# Mutating an antibody Fv against a DUF2188 domain-containing protein

Target, a DUF2188 domain-containing protein from Rhizobiaceae: MEKCFDIIPHSSGWIYVIDGKASASYPSYSLALKAARLHALRETDTLRRIVFRRQELNGQMIAVKPEGSRPAV

Starting Fv, numbered sequentially along each chain: VH: QVQLVQSGAEVKKPGASVKVSCKASGYTFLLYLIHWVRQAPGQGLEWMGRIIVIFSATKYAPRLQDRVTMTRDTSTSTVYMELSSLRSEDTAVYYCARADVDEGFSIDVWGQGTTVTVSS VL: DVVMTQSPLSLPVTLGQPASISCKSSQSLLDDDGDNYLNWFQQRPGQSPRRLIYKASTRASGVPDRFSGSGSGTDFTLKISRVEAEDVGVYYCMQNFQLPDTFGQGTRLEIK

Predicted structure:
């Protein structure tokens, strides 16, 4: 089963959402993604594939690379 | 400047416990991992465990799991490693080390080390 | 546990000559995205370890470009293109793909 973390703008910051549950707010996308990756690491003994997506300004979700670089074309 | 400053050398008797501190500065403490790695005299590096600081989530090496505890104090930006039921083979330099999420969770900064000597 | 095996364990090298250190893992360190979770550290005499390479081939900031890492899956290599006196020390590979994290035995590099 593949886990998916959505990194979404929220109020004046960014949150991540997993299994319908929202995180605390972080001041930037990069910090929210960092926290999401730490959350994912807690859930497994192996660095297995976990899907991360970022919400664009237009509301679209795009896949992002696990190590924080990209974006996908 | 990123720093990890560890507590001073300890001399212990077999059966005692030791608690080593690791104070972090120069970065966002909650957003990194802290590992503990030890090195017996003349030997290689042995991973002891790590703590995901933001969640206080720990994993320990199976060989040490029943004797090691890692905790943190967010108000002082400090991580602790406690090893109980000490034996002579626990004589080592104990390192704390930070791991960077953005760089493959790799260890990027090491503390100066804390020498623990266990002798009767 | 993933067993990490380094060779050679002792590596005498003439100043200015290349050096090569092998690290083999008992299982693949390659994730689904093509990243290898293999790291290299240098420990100079009397000092704490220092990161050289992460993700098998990415040189850490501040590490001279004479250090390079390569390999994939189970077979990895650290190369020093021209050994300098300051390179004396012990080199460790480490995997952080599968808990518990594990180190190789170390390779002692000496100037002969």
């Amino acid at each position: 089963m593949e886990k998916c973390f959505d990194i979404i703008p929220h109020s004046s910051g960014w949150i991540y959402v997993i299994d319908g549950k929202a995180s605390a707010s972080y001041p930037s996308y990069s910090l929210a993604l960092k926290a999401a990756r730490l959350h994912a690491l807690r859930e497994t003994d192996t660095l297995r594939r976990i899907v991360f997506r970022r919400q664009e300004l237009n509301g679209q979700m795009i896949a992002v690379k696990p190590e924080g670089s990209r974006p996908a074309v | 400047q990123v720093q990890l400053v560890q507590s001073g050398a300890e001399v212990k008797k077999p059966g005692a416990s030791v608690k080593v501190s690791c104070k972090a500065s120069g970065y966002t403490f909650l957003l990194y991992l802290i590992h503990w790695v030890r090195q017996a005299p003349g030997q290689g590096l042995e991973w002891m465990g790590r703590i995901i600081v933001i969640f206080s989530a720990t994993k320990y090496a199976p060989r040490l799991q029943d004797r090691v505890t890692m905790t943190r104090d967010t108000s002082t930006s400090t991580v602790y490693m406690e090893l109980s039921s000490l034996r002579s083979e626990d004589t080592a330099v104990y390192y704390c080390a930070r791991a960077d999420v953005d760089e493959g969770f790799s260890i990027d900064v090491w503390g100066q080390g804390t020498t623990v000597t266990v002798s009767s | 546990d993933v067993v990490m095996t380094q060779s050679p364990l002792s590596l005498p090298v003439t100043l200015g000559q290349p050096a090569s250190i092998s690290c083999k893992s008992s299982q693949s360190l390659l994730d689904d995205d093509g990243d290898n979770y293999l790291n290299w550290f240098q420990q100079r005499p009397g000092q704490s370890p220092r990161r050289l390479i992460y993700k098998a081939s990415t040189r850490a900031s501040g590490v001279p470009d004479r250090f390079s890492g390569s390999g994939s899956g189970t077979d990895f290599t650290l190369k020093i293109s021209r050994v300098e006196a300051e390179d004396v020390g012990v080199y460790y590979c480490m995997q952080n793909f599968q808990l518990p994290d594990t180190f190789g035995q170390g390779t002692r590099l000496e100037i002969k």

All structures and outcomes here came from prediction, not from measurements of binding.

## Round 1: VL Lys55 to Asn

In the starting design, the first template, VL Lys55 of CDR-L2 only grazed target Glu67. Its mutation to Asn left predicted binding essentially unchanged and was not kept. Asn made no stable contact, and VL Gln98 lost its hydrogen bond to target Thr46, suggesting that neither interaction mattered much.

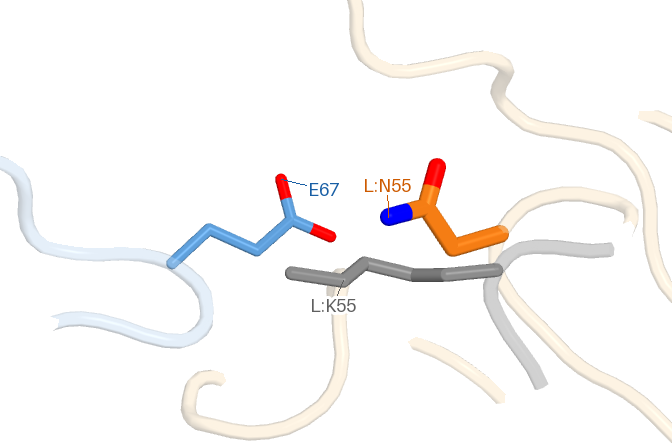
VL Lys55 to Asn near target Glu67, with the old side chain gray, the new one orange and target residues blue. Only one of the repeated predictions is pictured each time, with dashes for its possible hydrogen bonds; the text follows the consensus of the predictions, so the two can differ.

## Round 2: VH Val101 to Trp and VL Phe97 to Tyr

VH Val101 in CDR-H3 lay against the target's helical Lys34, Arg37 and Leu38, its backbone hydrogen-bonded to Arg37. VL Phe97 in CDR-L3 touched target Thr46 and Leu47.

The calculation disfavored the pair, and the template stood. Trp lost Leu38 and the hydrogen bond, Tyr lost Thr46, and the salt bridge from VH Asp102 to target Lys34 broke. The indole may have been too bulky for this site, although Tyr could share the blame.

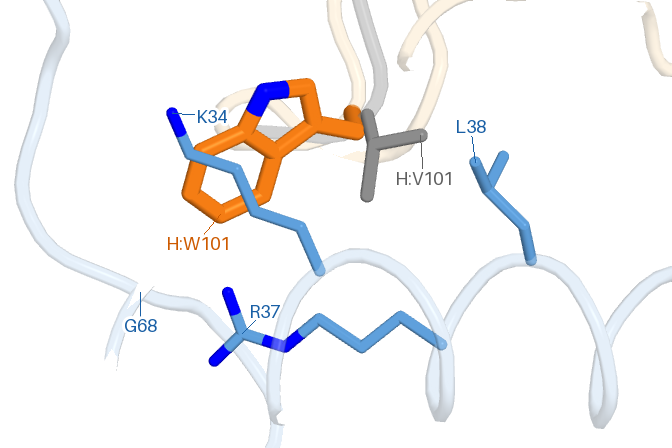
VH Val101 to Trp beside target Lys34, Arg37 and Leu38.

## Round 3: VH Ile54 to Ala and VH Phe105 to Gly

VH Ile54 in CDR-H2 rested on target Leu38, while VH Phe105 in CDR-H3 covered target Leu41 and Leu47.

Trimming both made little predicted difference, so the template was retained. Neither new residue held a contact, and several other interactions disappeared, but the Fv shifted and VH Arg50 formed a salt bridge with target Asp45. Such new contacts may have offset the lost hydrophobic packing.

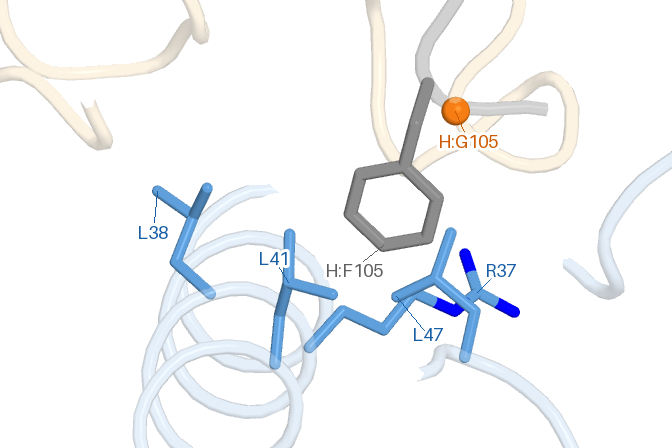
VH Phe105 to Gly with target Arg37, Leu38, Leu41 and Leu47.

## Round 4: VH Phe55 to Gln and VH Phe105 to Asp

The ring of VH Phe55 in CDR-H2 lay across target Leu38, His39 and Arg42, and that of VH Phe105 met target Leu41 and Leu47.

These mutations were predicted to diminish binding sharply and were discarded. The Fv could not be placed reliably, leaving its contacts unknown. Polar groups probably paid to shed water beside the leucines and gained little in return, but the two effects could not be separated.

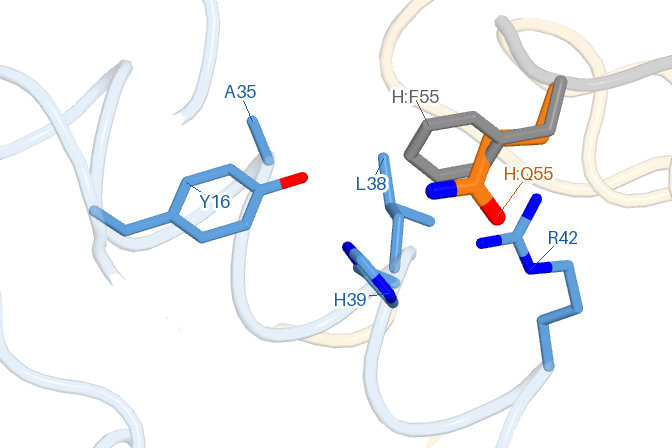
VH Phe55 to Gln near target Leu38, His39 and Arg42.

## Round 5: VH Arg50 to Met and VH Asp102 to Trp

VH Arg50 in CDR-H2 just brushed target Leu41, whereas VH Asp102 in CDR-H3 formed salt bridges with target Lys34 and Arg37.

The calculation was indifferent, and the template stayed. Met settled against Leu41, Trp reached target Leu33 and Arg70, and VH Lys59 gained hydrogen bonds to the target backbone at Arg42 and Thr44. Together these apparently compensated for the missing salt bridges.

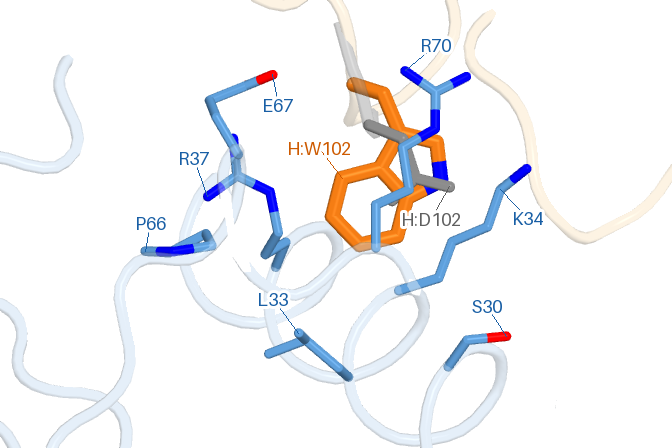
VH Asp102 to Trp among target Leu33, Lys34, Arg37 and Arg70.

## Round 6: VL Tyr37 to Gln and VL Leu99 to Lys

VL Tyr37 in CDR-L1 contacted target Leu47. VL Leu99 in CDR-L3 leaned on target Asp45 and shared a backbone hydrogen bond with it.

Predicted binding held level, and neither mutation was adopted. Both replacements preserved those contacts, while VL Asp32 gained a hydrogen bond to the backbone of target Arg49. A bond between backbones needs no particular side chain, which may explain the tolerance at VL position 99.

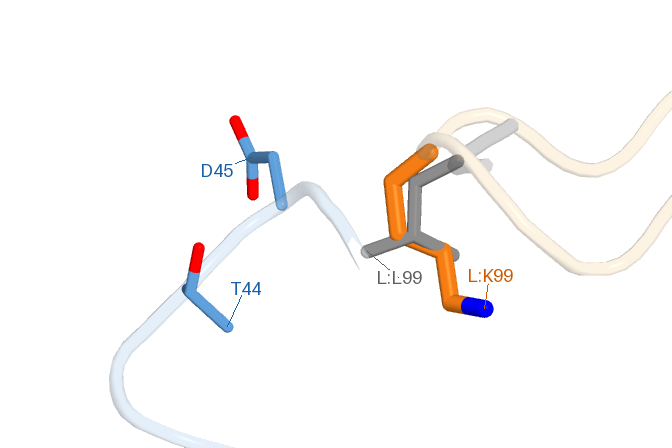
VL Leu99 to Lys beside target Thr44 and Asp45.

## Round 7: VL Leu30 to Val

VL Leu30 in CDR-L1 had no lasting contact with the target. Shortening it to Val was neutral in the calculation, leaving the template in place. Val was equally unengaged, the likely reason for the flat result, although VL Asp32 and Gln98 lost contacts with target Arg49 and Thr46, respectively.

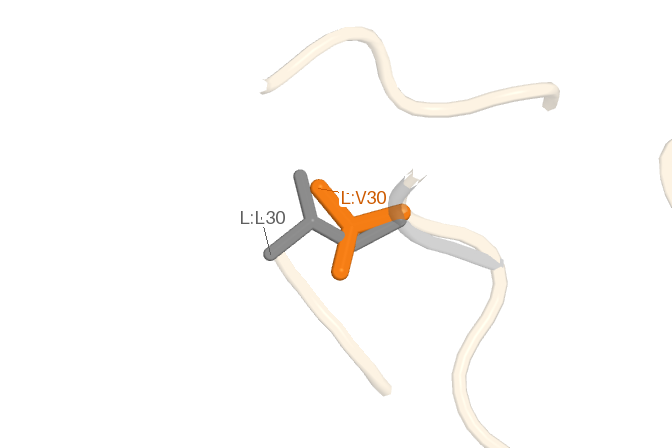
VL Leu30 to Val, with the old binder overlaid on the new pose and no target residue near enough to draw.

## Round 8: VL Asp35 to Glu

VL Asp35 in CDR-L1 sat near another negative charge, target Glu67. Mutation to Glu was neither favored nor disfavored and was set aside. The close approach of like charges disappeared, but no stable contact replaced it, so any repulsion relieved was probably mild.

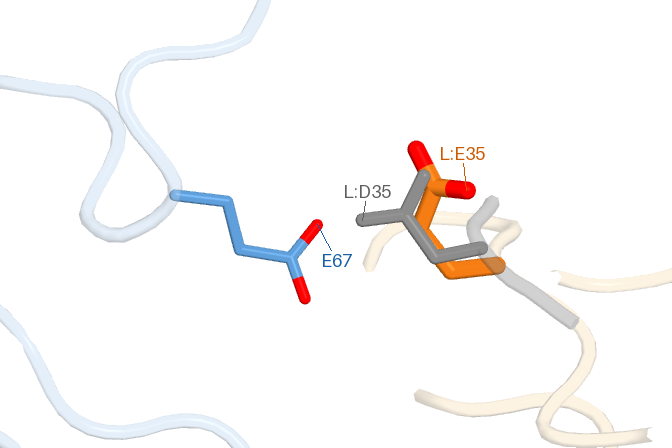
VL Asp35 to Glu near target Glu67.

## Round 9: VH Lys59 to Arg and VH Val101 to Lys

VH Lys59 in CDR-H2 made a salt bridge with target Asp45, and VH Val101 nestled among target Lys34, Arg37 and Leu38.

The combination was predicted to diminish binding and was dropped. No dependable model of the complex emerged. Since Arg conserved the original charge, the likelier cause was the new Lys, placed beside two positive target residues, though it was never tested alone.

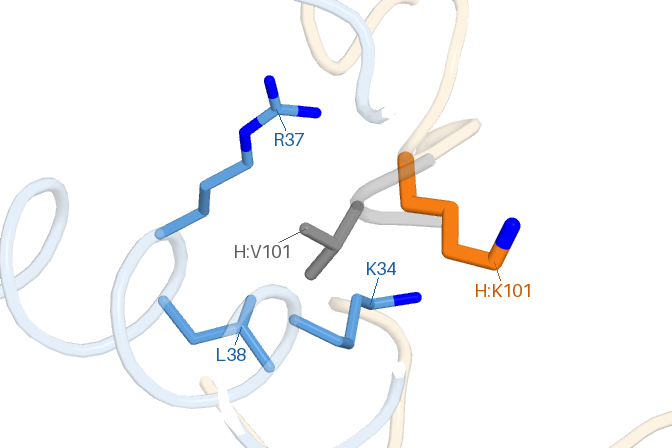
VH Val101 to Lys with target Lys34, Arg37 and Leu38.

## Round 10: VH Val101 to His and VH Glu103 to His

Within CDR-H3, VH Val101 engaged target Lys34, Arg37 and Leu38, while VH Glu103 scarcely reached target Glu67.

The histidines were disfavored by the calculation, and the template remained. VH His101 hydrogen-bonded to Arg37 and touched Glu67 but lost Lys34 and Leu38, and VH His103 found no steady partner. The salt bridge from VH Asp102 to Arg37 also broke. A polar ring plausibly fitted the helix less well than compact Val.

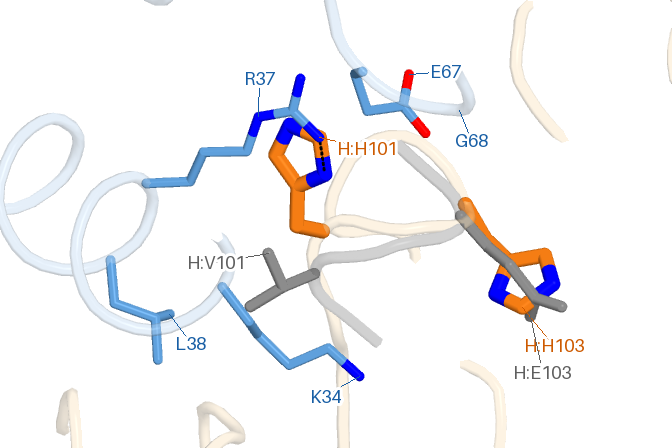
VH Val101 to His and VH Glu103 to His near target Lys34, Arg37, Leu38 and Glu67.

## Round 11: VH Leu31 to Asp and VH Val101 to Asp

VH Leu31 in CDR-H1 touched the target's own Leu31 and Lys34, next to the Lys34, Arg37 and Leu38 patch held by VH Val101.

The calculation strongly disfavored this variant, which was not pursued. It gave no trustworthy pose from which to read contacts. Despite the nearby positive charges, these sites seemed to need nonpolar packing against leucines and the hydrocarbon stems of Lys and Arg, though either Asp could have dominated the loss.

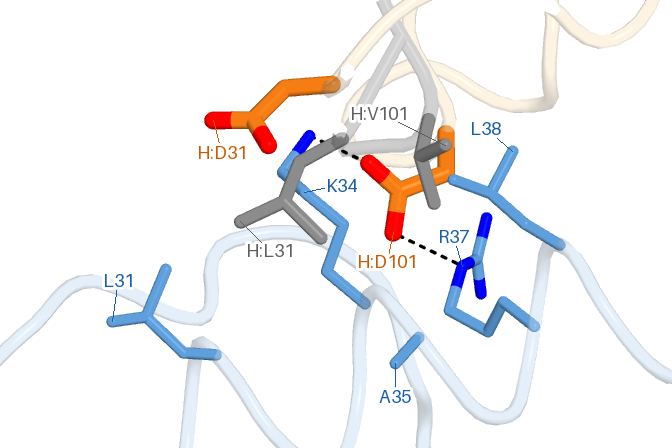
VH Leu31 to Asp and VH Val101 to Asp beside target Leu31, Lys34, Arg37 and Leu38.

## Round 12: VH Leu31 to Val and VL Asp32 to Glu

VH Leu31 lay on target Leu31 and Lys34, and VL Asp32 in CDR-L1 rested against target Arg49.

Together the mutations were predicted to boost binding, and this variant became the template. Val kept both contacts, Glu only skimmed Arg49, and VL Gln98 lost its hydrogen bond to target Thr46. These contacts did not explain the gain or reveal which mutation produced it.

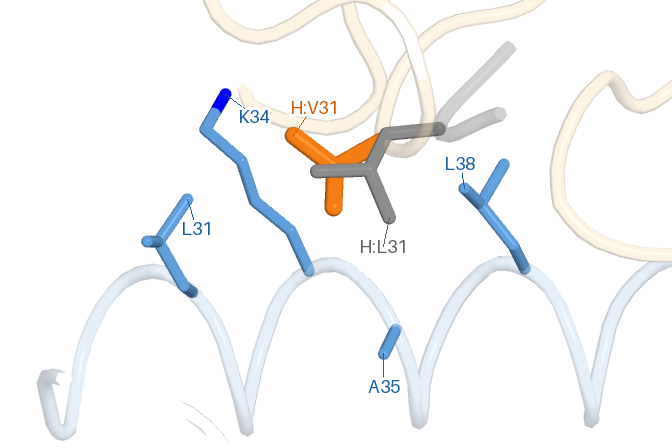
VH Leu31 to Val with target Leu31, Lys34, Ala35 and Leu38.

## Round 13: VH Asp100 to Phe and VH Gly104 to Ser

In the new template's CDR-H3, VH Asp100 formed a salt bridge with target Lys34, and VH Gly104 lightly touched target Glu67.

Predicted binding diminished, so both mutations were rejected. Neither new residue held a contact, and VH Val101 lost its backbone hydrogen bond to target Arg37, which VH Phe105 now touched. Losing the salt bridge, the flexibility of Gly, or both could have been responsible.

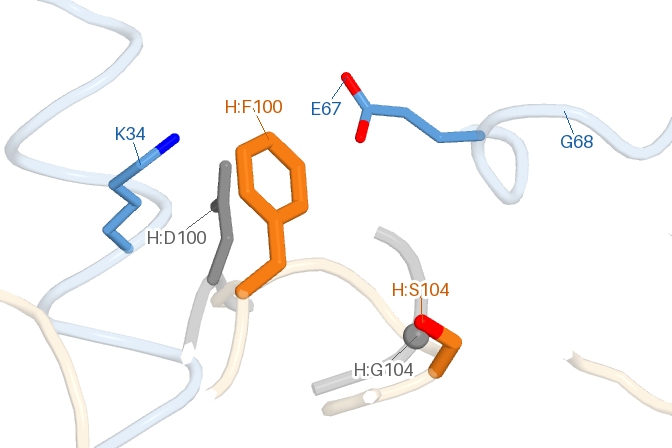
VH Asp100 to Phe and VH Gly104 to Ser near target Lys34, Glu67 and Gly68.

## Round 14: VH Phe105 to Pro

VH Phe105 contacted target Leu41 and Pro71 in this template. Its mutation to Pro was favored by the calculation and carried forward.

Pro kept Leu41 as the Fv shifted. VH Arg50 gained a salt bridge to target Asp45, and VL Phe97 gained packing and a backbone hydrogen bond with target Arg48. Losses included a salt bridge from VL Asp33 to target Arg49. Pro may have stiffened CDR-H3 in a useful shape while remaining nonpolar. This fitted the earlier paired mutations, in which Gly was tolerated but Asp accompanied a steep decline.

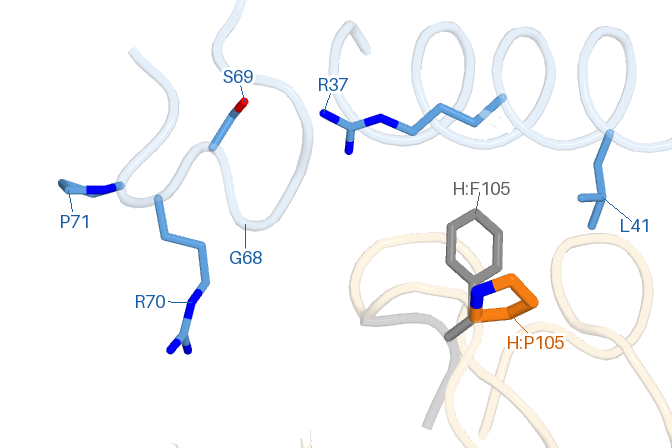
VH Phe105 to Pro among target Arg37, Leu41 and Pro71.

## Round 15: VH Tyr32 to Gln and VL Lys55 to Asn

VH Tyr32 in CDR-H1 made glancing contact with target Lys34 and Leu38. VL Lys55 by now lay against target Glu67 in a salt bridge.

The calculation favored the pair, and both were kept. Gln had no stable contact and Asn merely brushed target Arg70, while VL Tyr37 gained packing with target Arg48 and VH Leu33 lost target Leu38. Any benefit was probably indirect. Asn had been neutral in round 1, but on a different template, so Gln could not take sole credit.

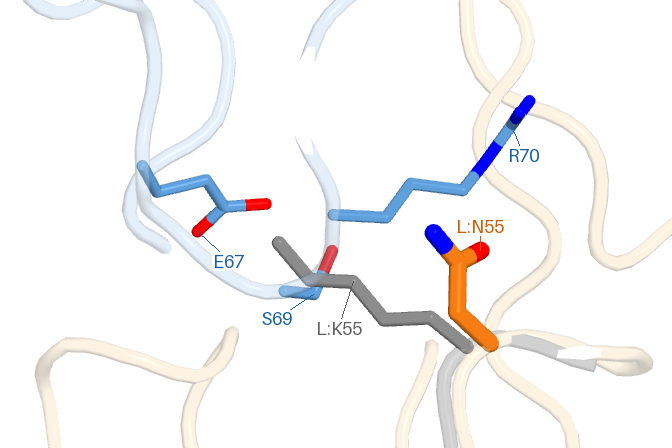
VL Lys55 to Asn near target Glu67, Ser69 and Arg70.

## The design with VH Val31, Gln32 and Pro105 and VL Glu32 and Asn55

Round 15 gave the best design overall, which the calculation strongly favored over the start and modelled with a confident interface.

Final Fv: VH: QVQLVQSGAEVKKPGASVKVSCKASGYTFLVQLIHWVRQAPGQGLEWMGRIIVIFSATKYAPRLQDRVTMTRDTSTSTVYMELSSLRSEDTAVYYCARADVDEGPSIDVWGQGTTVTVSS VL: DVVMTQSPLSLPVTLGQPASISCKSSQSLLDEDGDNYLNWFQQRPGQSPRRLIYNASTRASGVPDRFSGSGSGTDFTLKISRVEAEDVGVYYCMQNFQLPDTFGQGTRLEIK

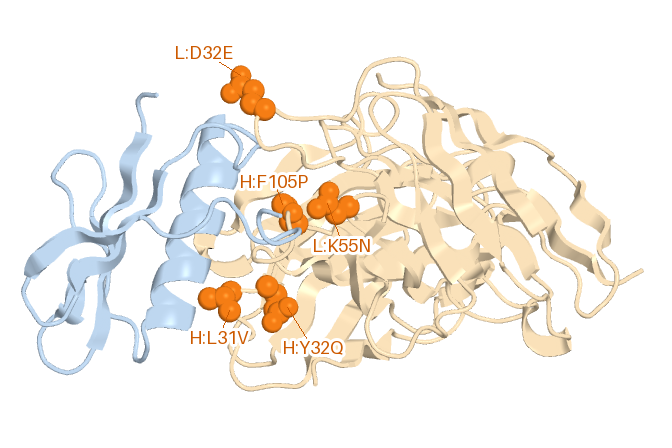
The final complex, with the target pale blue, the binder pale orange and side chains that differ from the start as orange spheres.

The predictions favored nonpolar cover for the target helix from Leu31 to Arg42. That cover came from compact VH Val31, Val101 and Pro105, aliphatic VH Ile52 and Ile54, and aromatic VH Phe55. Complementary charges surrounded it: VH Asp100 and Asp102 faced the target's Lys34 and Arg37 patch, VH Arg50 and Lys59 met target Asp45, and VL Glu32 met target Arg49, although VH Arg50 and Asp102 had been jointly replaceable. Aromatic VL Tyr37 and Phe97 held the target loop at Arg48.

The calculation disfavored variants with bulky or charged residues at VH 101, Asp at VH 31 or 105, Gln at VH 55, or replacement of both VH Asp100 and Gly104. All were tested in pairs, but the most consistent predicted preference was for a small, nonpolar side chain at VH 101.